# Designing a minibinder against an IPExxxVDY family protein

The target is an IPExxxVDY family protein from Bacteroidota, or possibly one domain of it.

Target sequence: MSNHFTLEELELEYPIIYGVSTPLRHIKLGFEIECHPDFLVEFHEDIESYVGKSAHTSFLITYLEDKTQLLVIRNKGTKSLFYPRYKKVDYLLCAIGEDELNPEIIKIITKLKGISICFALDKPQQKEILNFSQLQ

The site combines short helices and loops near both ends of the target chain with residues around E45, Y50 and G97. The binder is a helical, 68-residue miniprotein that initially has no reliably predicted position on the target.

Starting binder: MSRQEERRERYLRGLAALRAYARQNGISTAEVDEIEALADRDHFKFLRLAFILLKRWAENEGFRRFLQ

Computed backbone of the complex, before any changes:
């Protein structure tokens, strides 16, 4: 009965998104996060932006206390920004599969060595939302 | 059911519909088969690639009619 697929089932959703400003390169950022005992950092292949087909470096972090997963994506890719509205943000933290994010996660990340600021980003609009809808 | 589990089920149904359409119209199922194989091996990659493929085919008039 419920085996049918409809186009409405491709409705655009997006994760909770935070922006990180830091001079750290992605490898060093991953190292600093993994040095904190509450996080596990794992390799993730590059993410291609939906519209621009830009390749973006990424890695996965897990907050071990509640198993929350965040995909960390470099905003500058090979061809374009992943989130053009926030061009000064260096990395995007995308909380996968969560309706709410434990604020302790952001508090810890903000206090890591080399992090300038970490803040919640506005809802993506128009074609930008497709970059994030693929991450669900 | 979690948000990710709902999405997995939704995309598996979408891939099954796309496979049926492809077979009916003489279109290769290789891409569908490759993505479906990821469902148990690489959850994030499965969700991402399934979404991209289904969104692309959602623009195809033949497939849209097939779904009705």
């Amino acid at each position: 009965m419920s085996n049918h697929f409809t186009l409405e089932e491709l409705e655009l959703e997006y994760p909770i998104i935070y922006g990180v400003s830091t001079p750290l390169r992605h490898i060093k950022l991953g190292f600093e996060i993994e040095c904190h005992p509450d996080f596990l950092v794992e390799f993730h292949e590059d993410i291609e932006s939906y519209v621009g087909k830009s390749a973006h470096t990424s890695f996965l972090i897990t907050y071990l206390e509640d198993k929350t997963q965040l995909l960390v994506i470099r905003n500058k890719g090979t061809k374009s920004l992943f989130y053009p509205r926030y061009k000064k943000v260096d990395y995007l933290l995308c909380a996968i599969g969560e309706d709410e994010l434990n604020p302790e996660i952001i508090k810890i990340i903000t206090k890591l060595k080399g992090i300038s600021i970490c803040f919640a980003l506005d809802k993506p609009q128009q074609k930008e939302i497709l970059n994030f809808s693929q991450l669900q | 059911m979690s948000r990710q589990e709902e999405r997995r089920e939704r995309y598996l149904r979408g891939l099954a519909a796309l496979r049926a359409y492809a077979r009916q119209n003489g279109i290769s199922t290789a891409e569908v088969d490759e993505i479906e194989a990821l469902a148990d091996r690489d959850h994030f990659k499965f969700l991402r690639l399934a979404f991209i493929l289904l969104k692309r085919w959602a623009e195809n008039e033949g497939f849209r009619r097939f779904l009705q």

Nothing here has been made or tested: structures and binding effects alike are computed. All substitutions are in the binder, and each mutant is built from and compared with the best design so far.

## 1. I52L/A58L

Problem: Is I52L/A58L expected to enhance or reduce affinity?

Solution: It is expected to reduce it. In helix 3, one substitution reshapes a hydrophobic side chain and the other enlarges one. Neither design docks reliably, so contacts cannot explain the decline.

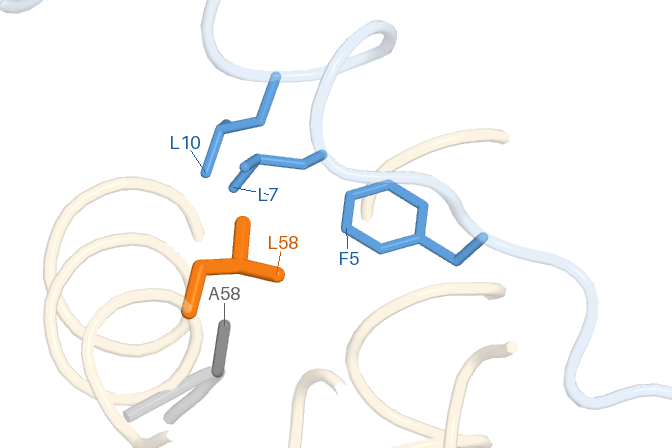
A58L near target F5, L7 and L10, with the old side chain gray, the new one orange and target residues blue. In every panel, a dashed line is a polar contact in that particular model; the text follows the consensus of the predictions, so the two can differ.

## 2. Q4F/R7L

Problem: What happens to binding when the binder carries Q4F/R7L?

Solution: Binding probably deteriorates. Two polar helix 1 residues become hydrophobic, and the binder still finds no definite position.

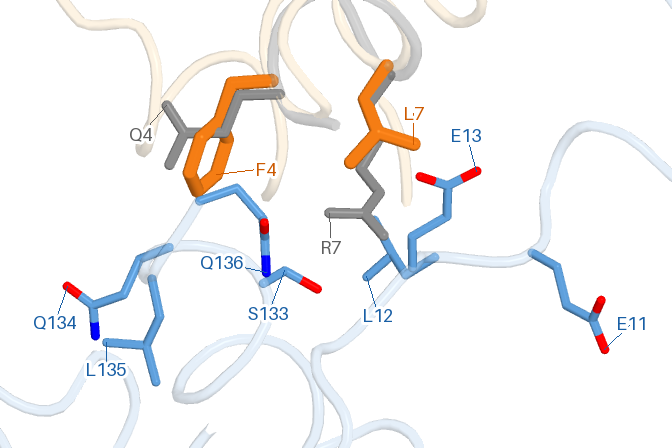
Q4F/R7L in an overlay, with target E11, E13 and Q136.

## 3. Y11S/A17F

Problem: How does predicted affinity change with Y11S/A17F?

Solution: It falls. Helix 1 loses an aromatic ring at one position and gains one farther along, without producing an interface reliable enough to interpret.

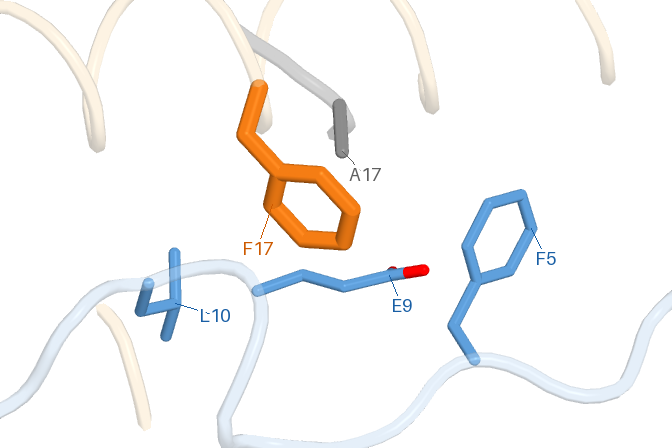
A17F in an overlay, with target F5, E9 and L10.

## 4. L47I/L54Y

Problem: Is the modelled effect of L47I/L54Y enhancing, neutral or detrimental?

Solution: Detrimental. Two helix 3 leucines give way to a beta-branched residue and a larger aromatic one. Docking remains uncertain.

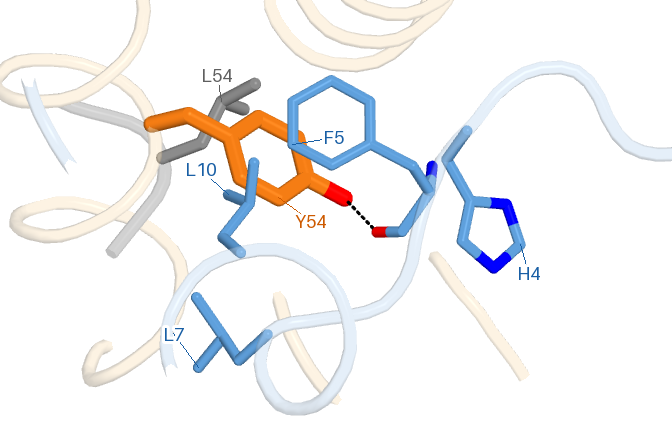
L54Y with target H4, F5, L7 and L10.

## 5. K45H/L67Y

Problem: How is predicted binding affected by K45H/L67Y?

Solution: Negatively. Helix 3 gives up a full positive charge and helix 4 gains a tyrosine, but there are no trustworthy contacts to compare.

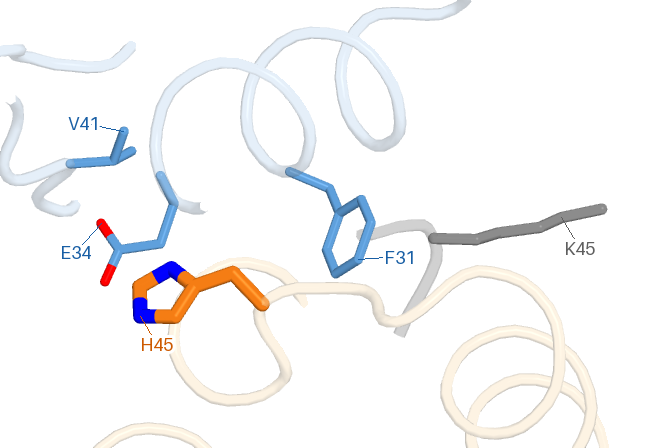
K45H in an overlay, with target F31, E34 and V41.

## 6. R3Q/K55F

Problem: Should R3Q/K55F be expected to raise or lower affinity?

Solution: It is expected to lower it. Helices 1 and 3 each lose a positive charge, and the binder's placement stays unresolved.

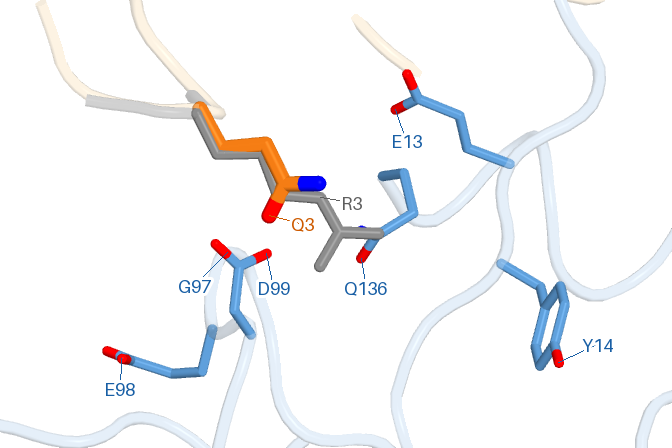
R3Q with target E13, G97, E98 and D99.

## 7. I52T/R56Y

Problem: What becomes of binding with I52T/R56Y?

Solution: It probably weakens. Helix 3 becomes more polar at position 52 and aromatic at 56, again without a dependable fit. The starting sequence remains the best design so far.

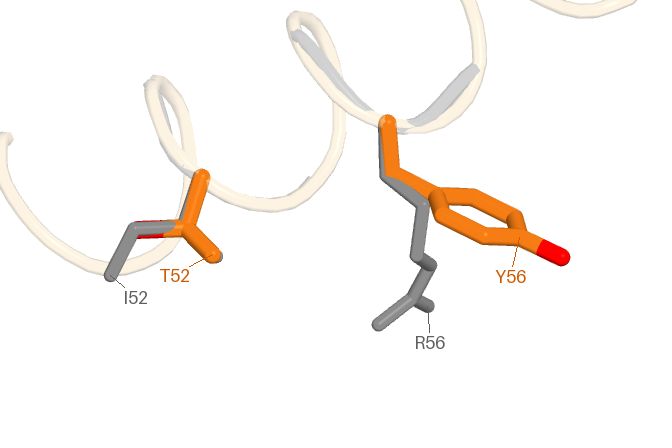
I52T/R56Y in an overlay, with no target residue close enough to draw.

## 8. L47N/I52L

Problem: Describe the change in predicted affinity resulting from L47N/I52L.

Solution: Predicted affinity rises, and this mutant becomes the best design so far. The binder now docks in a defined way. On helix 3, N47 rests against target Q136 and hydrogen-bonds to its backbone, while L52 lies against target Y50.

An amide can make a hydrogen bond that leucine's side chain cannot, which may help fix the binder's position. I52L also appears in the unsuccessful mutant 1, but neither substitution is tried alone, so the credit belongs to the pair.

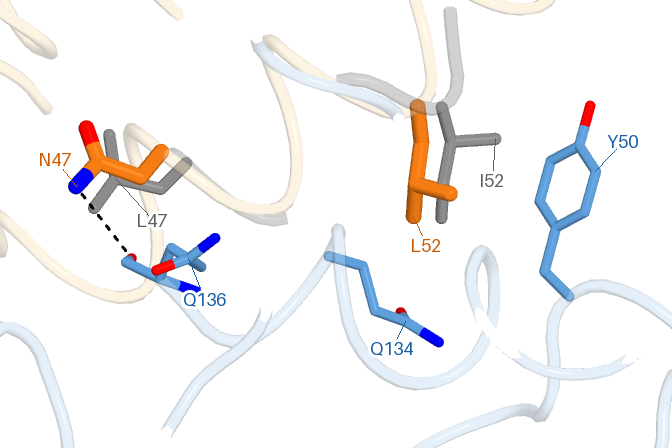
L47N/I52L with target Y50, Q134 and Q136.

## 9. Y11N/L52F

Problem: Is Y11N/L52F predicted to be enhancing, neutral or detrimental?

Solution: Strongly detrimental, and it is dropped. Binder Y11, in helix 1, touches target L10, and binder L52 touches target Y50; the mutant no longer docks reliably. Asparagine may offer too little nonpolar surface, phenylalanine may crowd the tyrosine, or both.

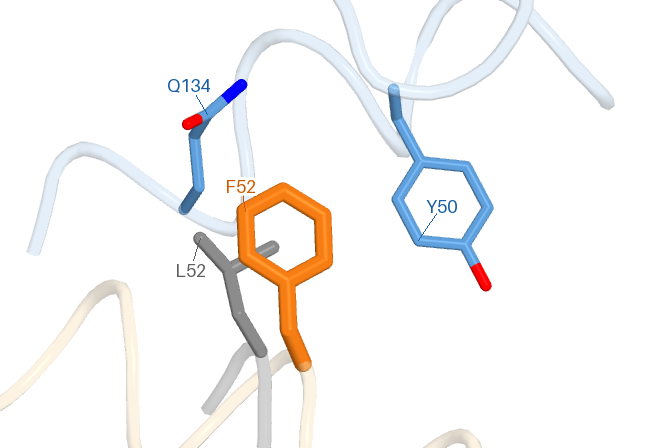
L52F with target Y50 and Q134.

## 10. R48Q/K55I/A58L

Problem: How does modelled binding respond to R48Q/K55I/A58L?

Solution: Positively, and all three helix 3 substitutions are carried forward. Binder R48 forms a salt bridge with target E45 and touches target I47 and Q134. Its replacement, Q48, keeps only the Q134 contact and adds a hydrogen bond there.

Binder K55 pairs with target E11 while lying among target L7, Y50 and L130. I55 gives up the charge and nestles against target L10, Y50 and L130. Where binder A58 only grazes target L7, L58 reaches target F5, T6, L7 and L10.

Elsewhere, binder R10 trades a salt bridge with target E9 for one with E11 and hydrogen-bonds to the target L10 backbone. Binder F44 loses contact with target H44 and L71. Better filling of a hydrophobic patch plausibly outweighs the losses, though no single substitution can be credited. A58L is also in mutant 1, so any benefit seems to depend on context.

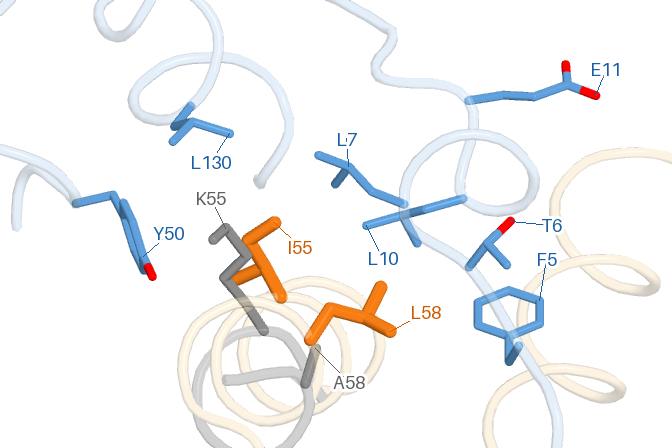
K55I/A58L with target F5, L7, L10, E11, Y50 and L130.

## 11. R10V/K45M

Problem: Is R10V/K45M expected to strengthen or weaken binding?

Solution: It is expected to weaken it greatly, and is discarded. Binder R10, in helix 1, forms salt bridges with target E11 and E13 besides its backbone hydrogen bond. Binder K45, in helix 3, pairs with target E45. Valine and methionine cannot replace these interactions, which may be why the defined docking disappears.

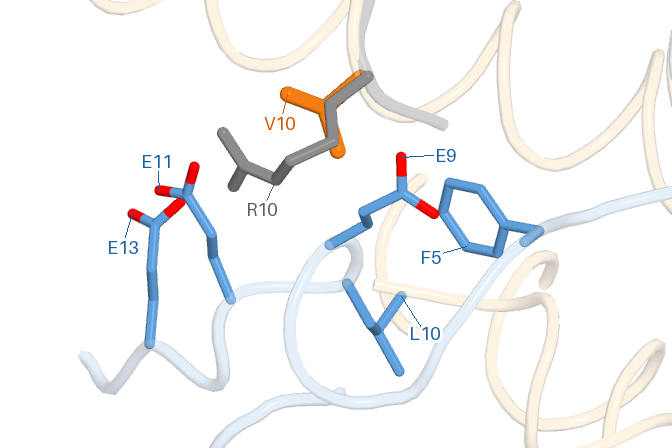
R10V overlaid on the earlier pose, with target E9, L10, E11 and E13.

## 12. Q48R/L52R/W57Y

Problem: What happens to binding when helix 3 carries Q48R/L52R/W57Y?

Solution: Binding probably deteriorates sharply, so the mutant is set aside. Beforehand, binder Q48 hydrogen-bonds to target Q134, binder L52 sits against target Y50 and Q134, and binder W57 touches target F5. Afterwards, no placement is reliable. Arginine at 48 is compatible with docking in mutant 8, so the new charge at 52 and the smaller ring at 57 are likelier suspects.

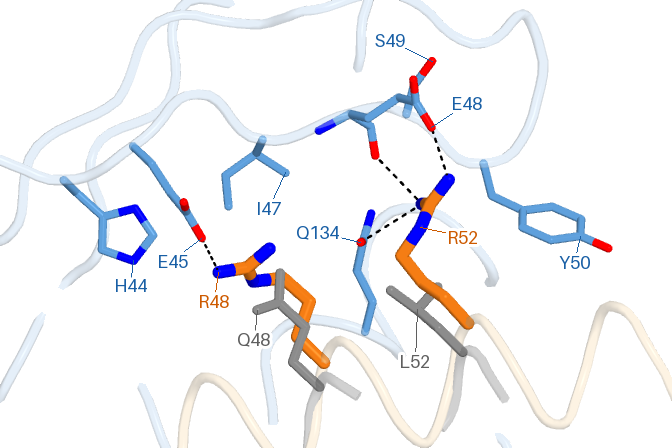
Q48R/L52R with target E45, I47, Y50 and Q134.

## 13. H43E/Q68I

Problem: Which way does predicted affinity move with H43E/Q68I?

Solution: It rises, giving a new best design so far. Helix 3 gains a negative charge and the binder's last residue becomes hydrophobic. Neither position touches the target consistently, before or after, so contacts do not explain the gain.

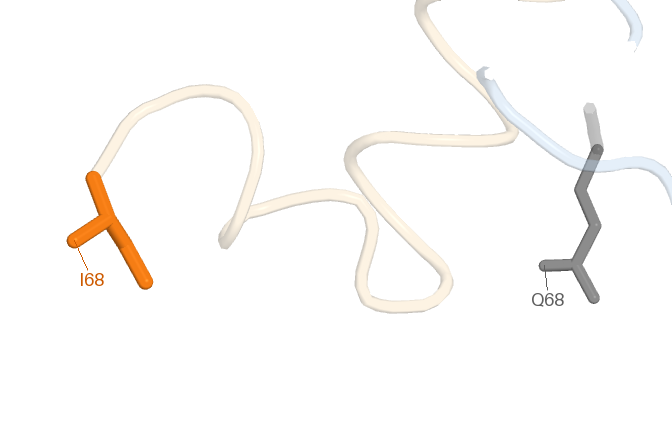
Q68I in an overlay, with no target residue close enough to draw.

## 14. R7S/W57N

Problem: Classify the computed effect of R7S/W57N: enhancing, neutral or detrimental?

Solution: Severely detrimental, and it is not kept. Binder R7, in helix 1, forms a salt bridge with target E13 and leans on target Q136, while binder W57 meets target F5. The small polar replacements supply neither charge nor an aromatic face, which may explain why docking becomes uncertain.

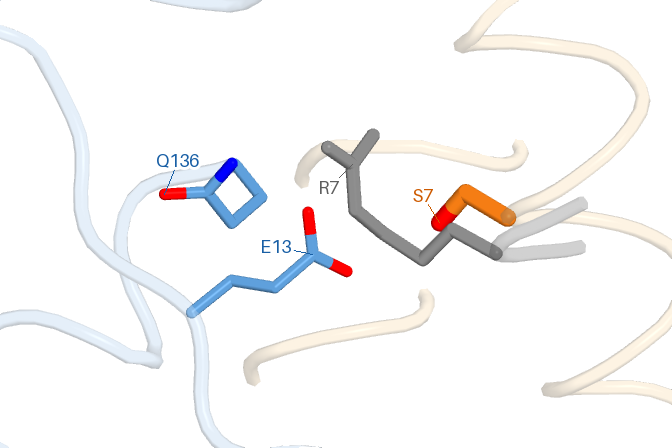
R7S overlaid on the earlier pose, with target E13 and Q136.

## 15. R7Y/W57S

Problem: How is predicted binding affected by R7Y/W57S?

Solution: Very negatively, with reliable docking lost, so this mutant is also dropped. Tyrosine keeps bulk at position 7 but cannot form the salt bridge to target E13, and serine offers target F5 little surface. As in mutant 14, the loss could come from either position.

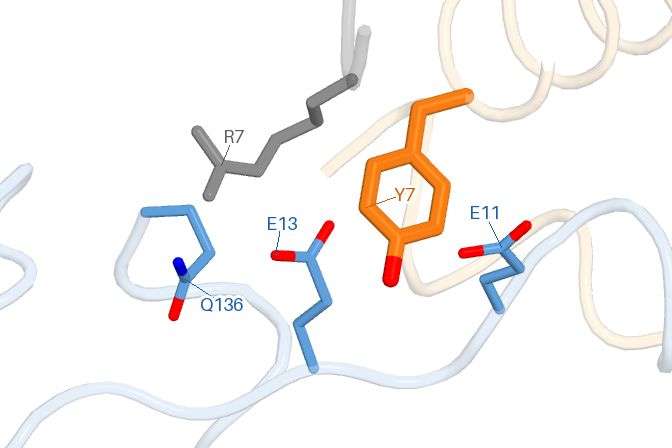
R7Y overlaid on the earlier pose, with target E11, E13 and Q136.

## 16. R10V/A16N

Problem: Is R10V/A16N, in helix 1, expected to enhance or reduce affinity?

Solution: It is expected to reduce it greatly, although the binder still docks. V10 touches target F5 but loses the arginine's salt bridges to target E11 and E13 and its hydrogen bond to target L10. Binder A16 brushes target S2, whereas N16 has no lasting contact.

Binder R13 gains a salt bridge with target E9, but binder Q24, F51 and L58 lose contact with target N3, L130 and L10, respectively. Both mutants containing R10V fare much worse, suggesting that the arginine is an anchor, though it is never changed alone.

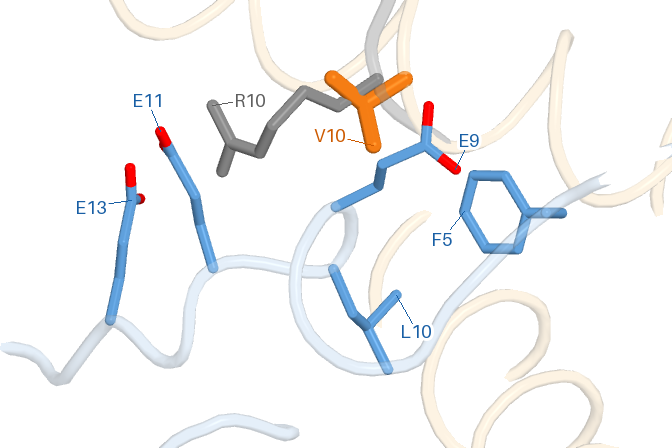
R10V with target F5, E9, L10, E11 and E13.

## What the target wants from a binder

The best design overall is mutant 13, carrying H43E/L47N/R48Q/I52L/K55I/A58L/Q68I. Its predicted binding is far better than the starting design's, and its interface is modelled with confidence.

Final binder: MSRQEERRERYLRGLAALRAYARQNGISTAEVDEIEALADRDEFKFNQLAFLLLIRWLENEGFRRFLI

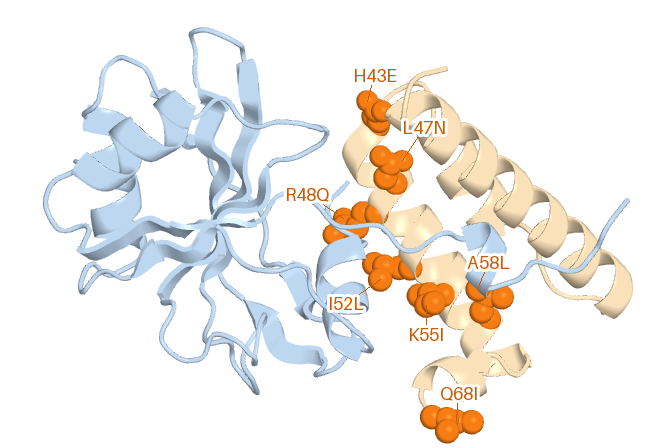
The final complex, with the target pale blue, the binder pale orange and side chains that differ from the start as orange spheres.

The predictions favor a hydrophobic center. Binder F51, L54, I55, W57 and L58 in helix 3, helped by Y11, F63 and F66, cover the patch formed by target F5, L7, L10, L12 and L130. Leucine at binder position 52 suits target Y50, and binder F44 meets target I96 and L135.

Around that center, they favor positive charge facing the target's acidic residues: binder R3, R7 and R10 toward target E11, E13 and D99, and binder K45 toward target E45. Amides at binder positions 47 and 48 supply hydrogen bonds to target Q136 and Q134.

The changes to avoid, judging from mutants that each combine substitutions, are removing the charge at binder R7, R10 or K45, shrinking binder Y11 or W57, and putting a bulkier or charged side chain at binder position 52.